The target is 8-oxo-dGTP diphosphatase from Actinomycetes.

Target sequence: MTLPVRRSRAGRYGARRGPRGGKGADVSEATREPVPAPPGTTLVVGAAIVRDGRLLAAQRAAPAALRGGWEFPGGKVDPGETPVQALLRECREELDVRVEPGPELLPRTGAAWPLSERAVMRVWLARVAEGEPRAVEHLALRWLAADELLDVAWLAADLPVVAAVRPYLSGAWVS

Starting binder: MSIKEFFERLRKKVKNDPGLQRILNKMMKKAAELDDPREWEEFAKALEMFIEEYLFPEEEEEEE

Every structure and binding outcome here comes from prediction, and none has been measured.

## Round 1: Tyr54Phe + Glu64Val

The binder's Tyr54, late in helix 3, lies against target Ala163 and Arg166, with a backbone hydrogen bond to the latter. Glu64 ends the binder's tail and has no lasting contact.

The pair is computed to be strongly unfavorable, so the starting design remains the running best. No reliable binding mode emerges. Phenylalanine keeps the ring but lacks the hydroxyl, which may matter beside an arginine, though the tail swap could also contribute.

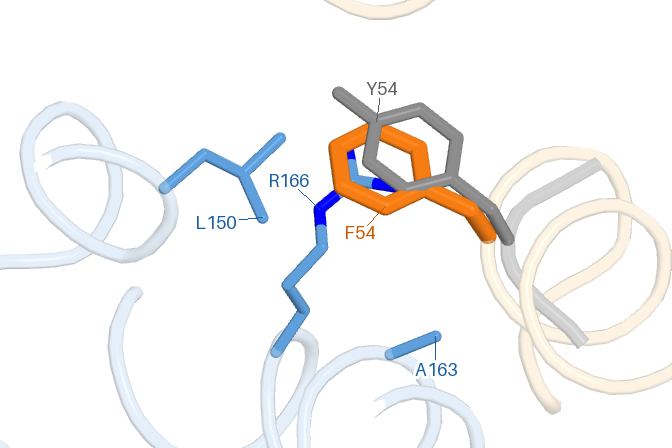
Tyr54Phe near Leu150, Ala163 and Arg166, with the old side chain gray, the new one orange and target residues blue. Throughout, dashed lines are the polar contacts of just the one model drawn; only those that persist from model to model count as bonds in the text.

## Round 2: Phe43Arg + Glu61Ile

Phe43, in the binder's helix 3, rests on target Ala156, while Glu61 in the tail has no regular partner.

Computed binding goes down sharply, and both swaps are dropped. The binder cannot be placed with confidence. A charged arginine probably makes a poor neighbor for alanine's methyl group, which offers nothing to replace the water that the charge would shed.

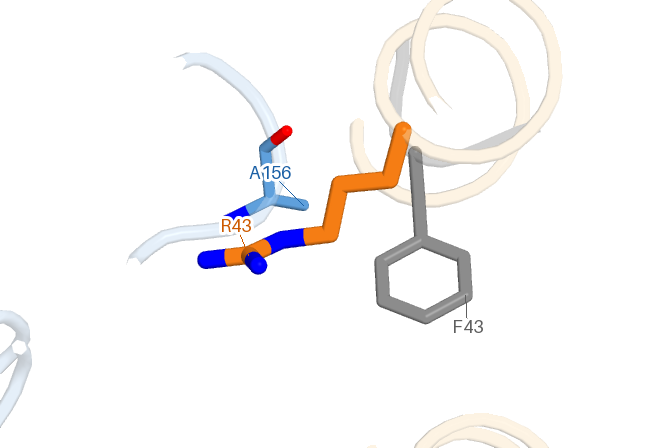
Phe43Arg beside target Ala156.

## Round 3: Lys30Arg + Glu58Lys

From helix 2, the binder's Lys30 hydrogen-bonds to the backbone of target Trp154. Glu58, in the tail, forms salt bridges with target Arg9 and Arg12 and a hydrogen bond with Tyr168.

This variant ranks higher and becomes the running best. Arg30 keeps the backbone bond, and Lys58 now leans on target Arg108. The binder shifts, separating its Glu42 from target Ser116 and Glu117, and its Tyr54 from target Ala163. Arginine's several hydrogen-bond donors may suit the backbone site, but neither swap is tested alone. The tail's salt bridges appear dispensable.

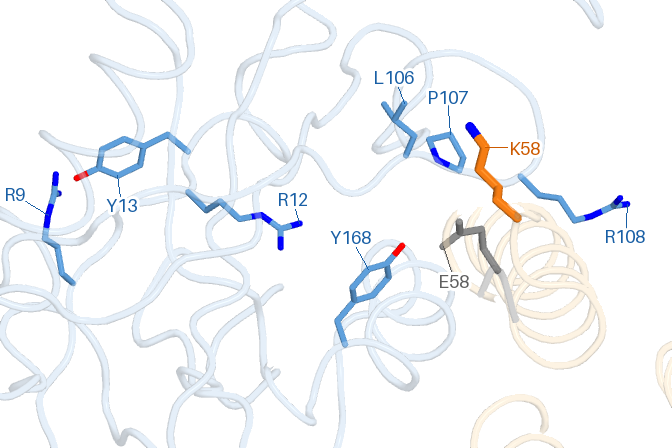
Glu58Lys with target residues including Arg9, Arg12, Arg108 and Tyr168.

## Round 4: Ile23Asn + Ala46Leu

The binder's Ile23, in helix 2, contacts target Leu150, and Ala46, in helix 3, faces target Ala156.

Together the swaps are predicted to destabilize the complex severely, and the running best stands. No dependable pose is found. Asparagine brings a polar amide to a nonpolar contact, while leucine adds bulk where two alanines meet. Either could be responsible.

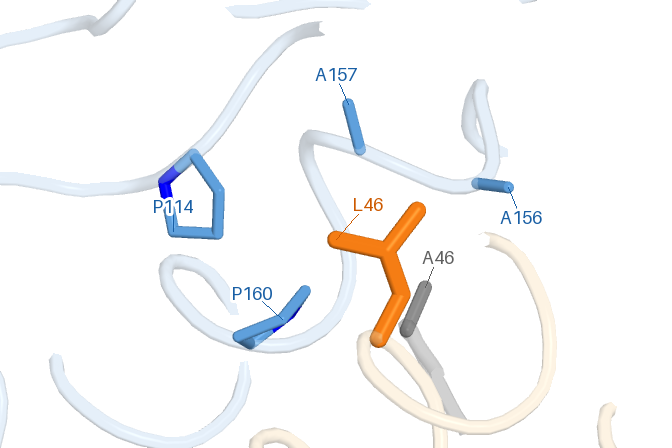
Ala46Leu near target Pro114, Ala156, Ala157 and Pro160.

## Round 5: Phe50His + Lys58Phe

Phe50, in the binder's helix 3, covers target Leu150, Leu159, Pro160 and Ala163. Lys58 reaches from the tail to target Arg108.

The variant ranks far lower and is set aside, with no trustworthy placement on the target. Histidine is smaller and more polar than phenylalanine, so it probably covers this hydrophobic patch poorly. The new ring at 58 may add to the cost.

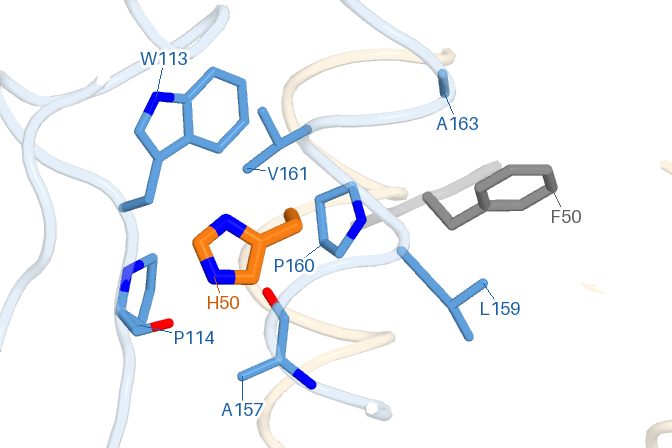
Phe50His with target residues including Leu159, Pro160 and Ala163.

## Round 6: Glu53Ile + Tyr54Glu

In helix 3, the binder's Glu53 hydrogen-bonds to the backbone of target Arg108 and touches Arg108, Trp113, Pro160 and Ala164. Its neighbor Tyr54 lies along target Arg166.

These swaps are predicted to diminish binding greatly, and neither is kept. Ile53 meets target Trp113, Pro160 and Ala163 but loses the hydrogen bond, while Glu54 touches target Ala163 and forms a salt bridge with Arg166. As the binder moves, its Arg38 pairs with target Glu117 and its Ala46 reaches Pro160, but Phe50 leaves target Pro160 and Phe56 leaves Arg108. The new salt bridges apparently cannot make up for the lost backbone bond and aromatic packing.

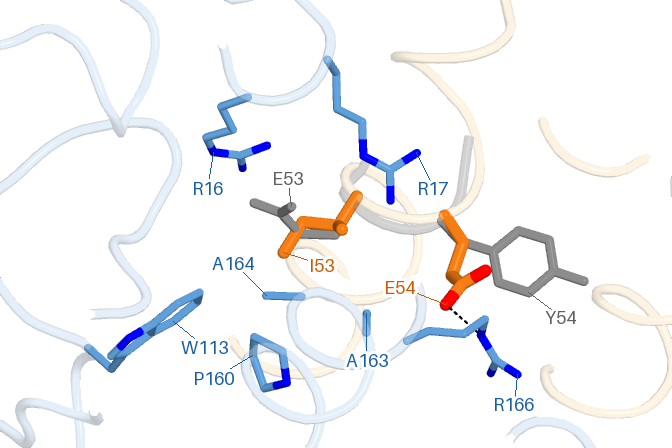
Glu53Ile + Tyr54Glu with target residues including Trp113, Pro160, Ala163 and Arg166.

## Round 7: Gly19Glu + Lys58Leu

Gly19, in the binder's helix 2, makes no consistent contact, and Lys58 still rests against target Arg108.

Computed binding goes up, making this the running best. Neither new side chain holds onto the target. In the adjusted pose, binder Lys26 gains a salt bridge with target Asp151, while binder Phe50 loses target Pro160. The benefit may be indirect: glutamate favors a helix more than glycine does, and both swaps make the binder less positive beside an arginine-rich target.

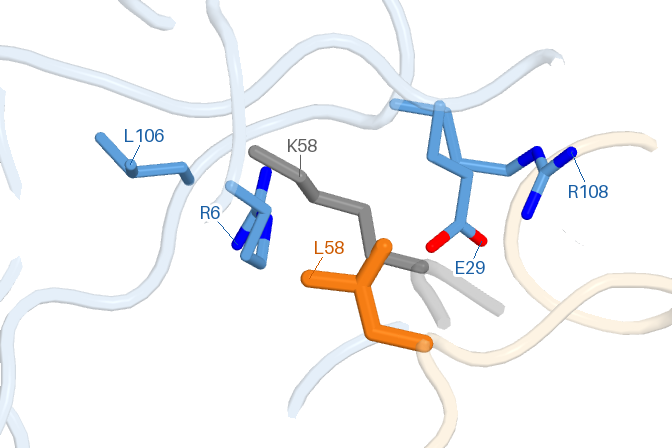
Lys58Leu with target Arg6, Glu29, Leu106 and Arg108.

## Round 8: Glu59Asp + Glu61Ile

Both positions lie in the binder's tail. Glu59 has no stable partner, and Glu61 now touches target Arg16.

The ranking is essentially unchanged, so the running best stays. With some repositioning, Asp59 meets target Arg6, Ile61 grazes target Arg7, and Leu58 reaches target Arg108. Such tail contacts seem interchangeable. Since Glu61Ile is tolerated here, Phe43Arg becomes the likelier cause of the drop in round 2.

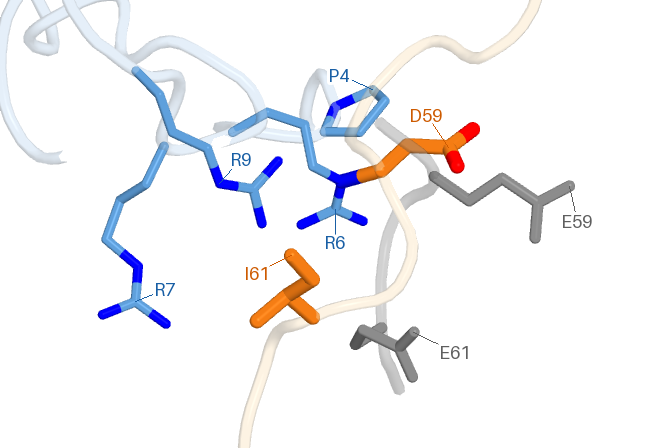
Glu59Asp + Glu61Ile near target Pro4, Arg6, Arg7 and Arg9.

## Round 9: Arg30Glu + Glu62Asp

The binder's Arg30 supplies the hydrogen bond from helix 2 to the backbone of target Trp154. Glu62, in the tail, has no persistent contact.

This combination is computed to be highly unfavorable and is discarded. Neither new residue engages the target, and the shifted binder also loses the salt bridge from its Lys26 to target Asp151. Unlike lysine or arginine, a glutamate side chain cannot donate a hydrogen bond to a backbone carbonyl. The charge reversal is thus a more plausible cause than the mild tail swap.

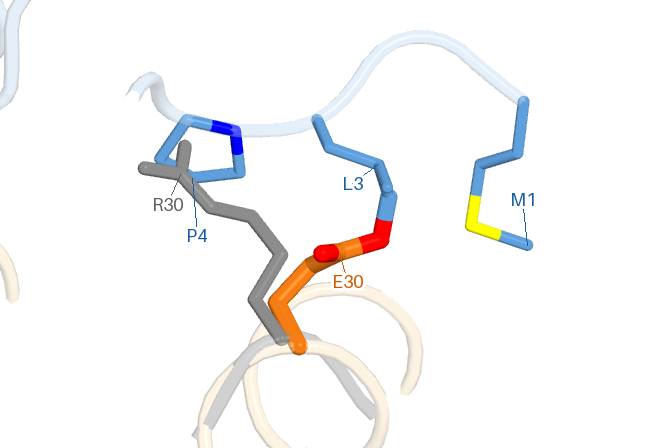
Arg30Glu with target Met1, Leu3 and Pro4.

## Round 10: Ala46Ile + Phe50Trp

One turn apart on the binder's helix 3, Ala46 meets target Ala156, and Phe50 sits on target Leu150, Leu159 and Ala163.

Predicted binding goes down steeply, leaving the running best in place. The variant finds no credible pose. Both replacements are hydrophobic but larger, so crowding is a reasonable guess. As in round 4, enlarging position 46 accompanies a big loss, though again alongside another swap.

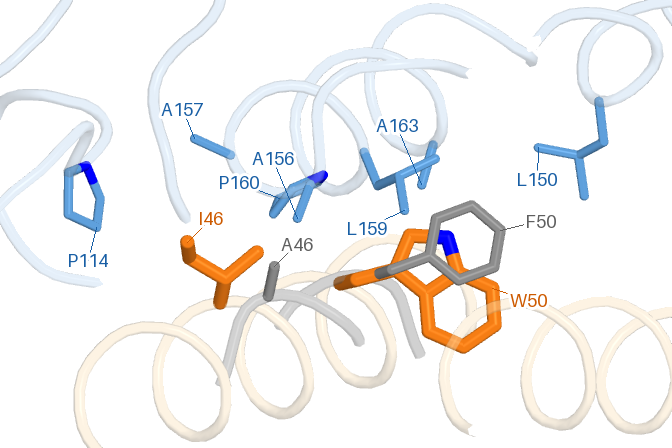
Ala46Ile + Phe50Trp with target residues including Ala156, Leu159, Pro160 and Ala163.

## Round 11: Glu42Ala + Glu59Lys

The binder's Glu42, in helix 3, has had no steady partner since round 3, and Glu59 in the tail also lacks one.

Computed binding holds about level, and the swaps are not adopted. The pose moves, but neither Ala42 nor Lys59 settles against the target. These two acidic side chains seem to contribute little.

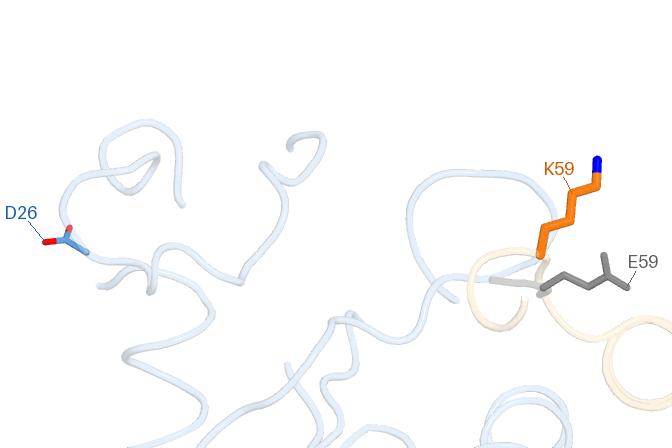
Glu59Lys with target Asp26.

## Round 12: Phe56Tyr + Glu59Gly

Just past helix 3, the binder's Phe56 lies against target Arg108. Glu59 remains unpaired.

The variant ranks about even with the running best, which is retained. In a shifted pose, Tyr56 keeps the Arg108 contact and adds a backbone hydrogen bond to it, while Gly59 finds no partner. Either ring can lie against arginine, and the extra bond brings no evident gain.

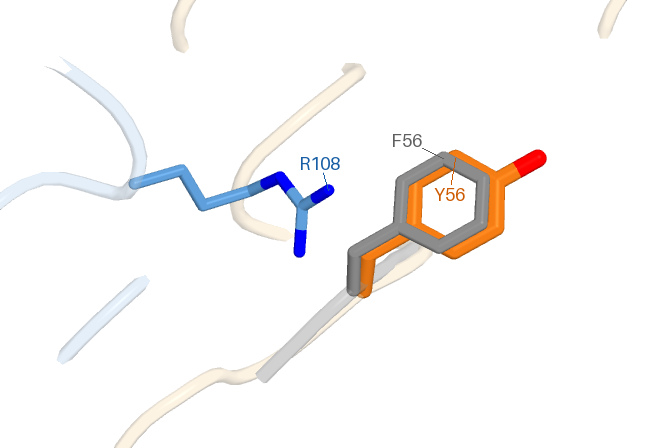
Phe56Tyr beside target Arg108.

## Round 13: Met28Gln + Phe43Leu

Met28, in the binder's helix 2, has no sustained contact. Phe43, in helix 3, now only brushes target Ala156 and Leu159.

The pair is predicted to stabilize the complex and is carried forward as the running best. Gln28 stays out of contact, and Leu43 brushes the same two residues, but the binder resettles so that its Phe50 regains target Pro160. Leucine, unlike the arginine of round 2, keeps position 43 nonpolar, and its smaller size may let the helix seat better. Gln28 could also contribute.

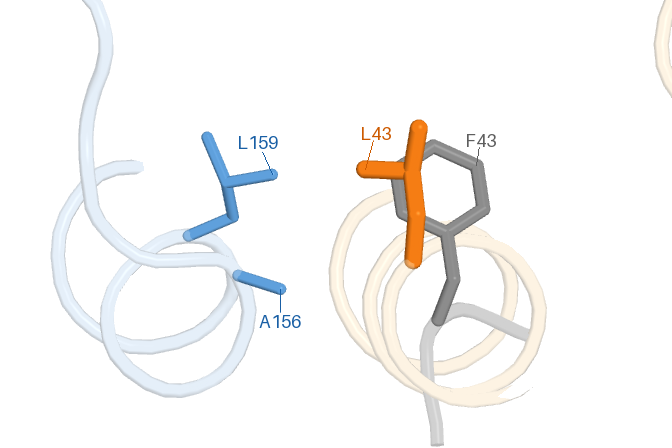
Phe43Leu beside target Ala156 and Leu159.

## Round 14: Glu52Ala + Phe56Glu

The binder's Glu52, in helix 3, skims target Arg108, and Phe56 rests against that same arginine.

The predicted effect on binding is negligible, so the running best is unchanged. After a shift in pose, Ala52 still skims Arg108, and Glu56 touches target Arg7 and Arg108. Position 56 apparently needs no ring, perhaps because an acid also suits these basic neighbors.

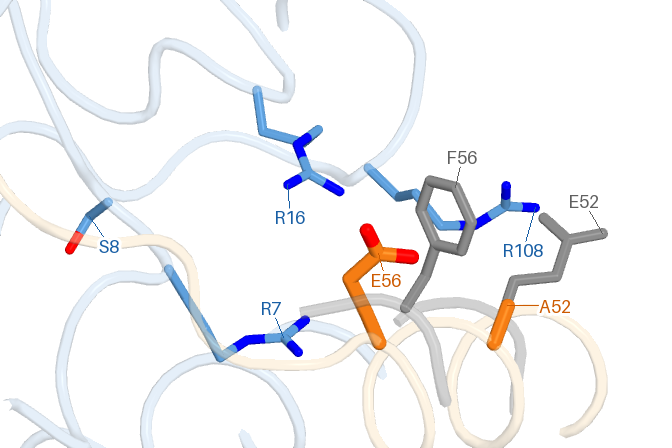
Glu52Ala + Phe56Glu near target Arg7, Ser8, Arg16 and Arg108.

## Round 15: Arg9Met + Glu62Ala

Neither the binder's Arg9, in helix 1, nor its Glu62, in the tail, keeps contact with the target.

The swaps are computed to be roughly neutral and are left behind. The pose changes, but both replacements remain outside the interface. This tolerance at 62 supports Arg30Glu as the main cause of the loss in round 9.

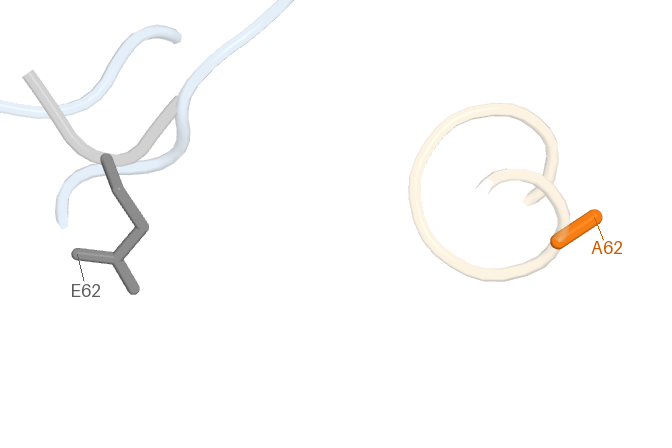
Glu62Ala, with no target residue near enough to be drawn.

## Round 16: Leu47His + Met49Lys

On the binder's helix 3, Leu47 lightly touches target Leu159, and Met49 nestles against target Trp113, Pro114 and Pro160.

The variant ranks much lower and is rejected, with no convincing bound arrangement. Both swaps put polar groups on a hydrophobic face. Lysine is similar in length to methionine, but burying its charge is probably costly, and histidine may also disturb the binder's own packing.

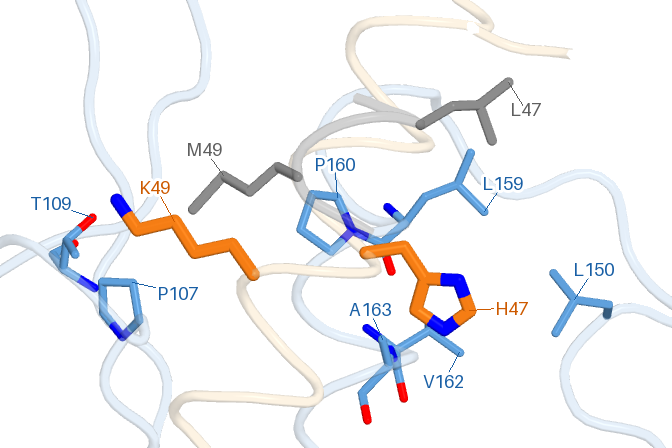
Leu47His + Met49Lys with target residues including Pro107, Leu159 and Pro160.

## Round 17: Phe50Leu + Glu59Arg

The binder's Phe50 spans target Leu159, Pro160 and Ala163, while Glu59 in the tail has no fixed partner.

These swaps are predicted to diminish binding substantially and are not kept. Leu50 reaches only target Leu159, and Arg59 makes no lasting contact. The binder shifts and its Glu19 gains a salt bridge with target Arg166, evidently too little to compensate. Position 59 has tolerated aspartate, lysine and glycine, so the likelier cause is that leucine covers too little of the patch.

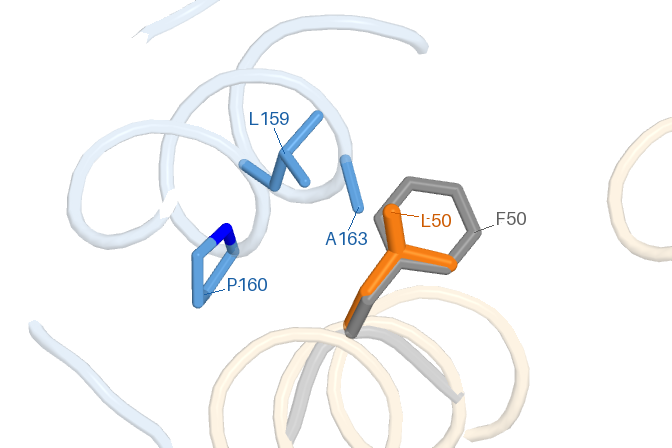
Phe50Leu beside target Leu159, Pro160 and Ala163.

## What the target wants

The overall best is the design from round 13, carrying Gly19Glu + Met28Gln + Lys30Arg + Phe43Leu + Glu58Leu. It ranks far higher than the start, and its interface is predicted with confidence.

Final binder: MSIKEFFERLRKKVKNDPELQRILNKMQKRAAELDDPREWEELAKALEMFIEEYLFPLEEEEEE

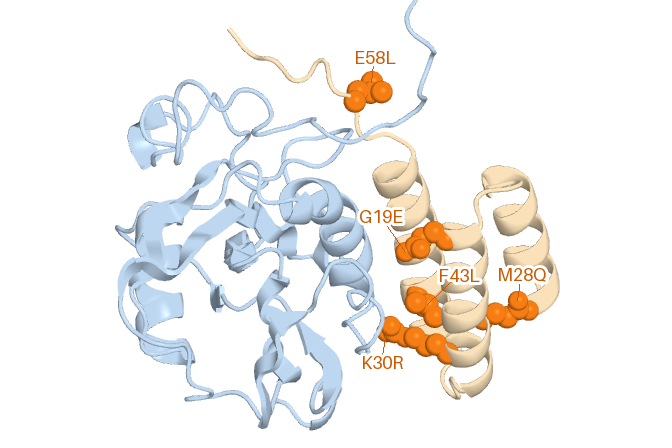
The final complex, with the target pale blue, the binder pale orange and side chains that differ from the start as orange spheres.

The predictions favor a closely fitted hydrophobic face on binder helix 3. Phe50 covers target Leu159, Pro160 and Ala163, and every variant with a smaller, larger or more polar residue there ranks far lower. Small Ala46 suits target Ala156, Met49 suits target Trp113 and Pro114, and leucines at 43 and 47 keep the margin nonpolar. From helix 2, Ile23 adds a hydrophobic contact with target Leu150.

Around this core, the predictions favor specific polar links. Position 30 needs a donor such as arginine or lysine for the backbone of target Trp154, and Lys26 pairs with target Asp151. Glu53 bonds to the backbone of target Arg108, and Tyr54 both lies against and hydrogen-bonds to target Arg166. Position 56 accepts a ring or an acid beside target Arg108, and much of the tail tolerates change.

Because the swaps come in pairs, these individual preferences are inferences. The predictions argue for avoiding charge on the hydrophobic face, bulk at 46 and an acid at 30, and against trading core packing or backbone hydrogen bonds for extra salt bridges.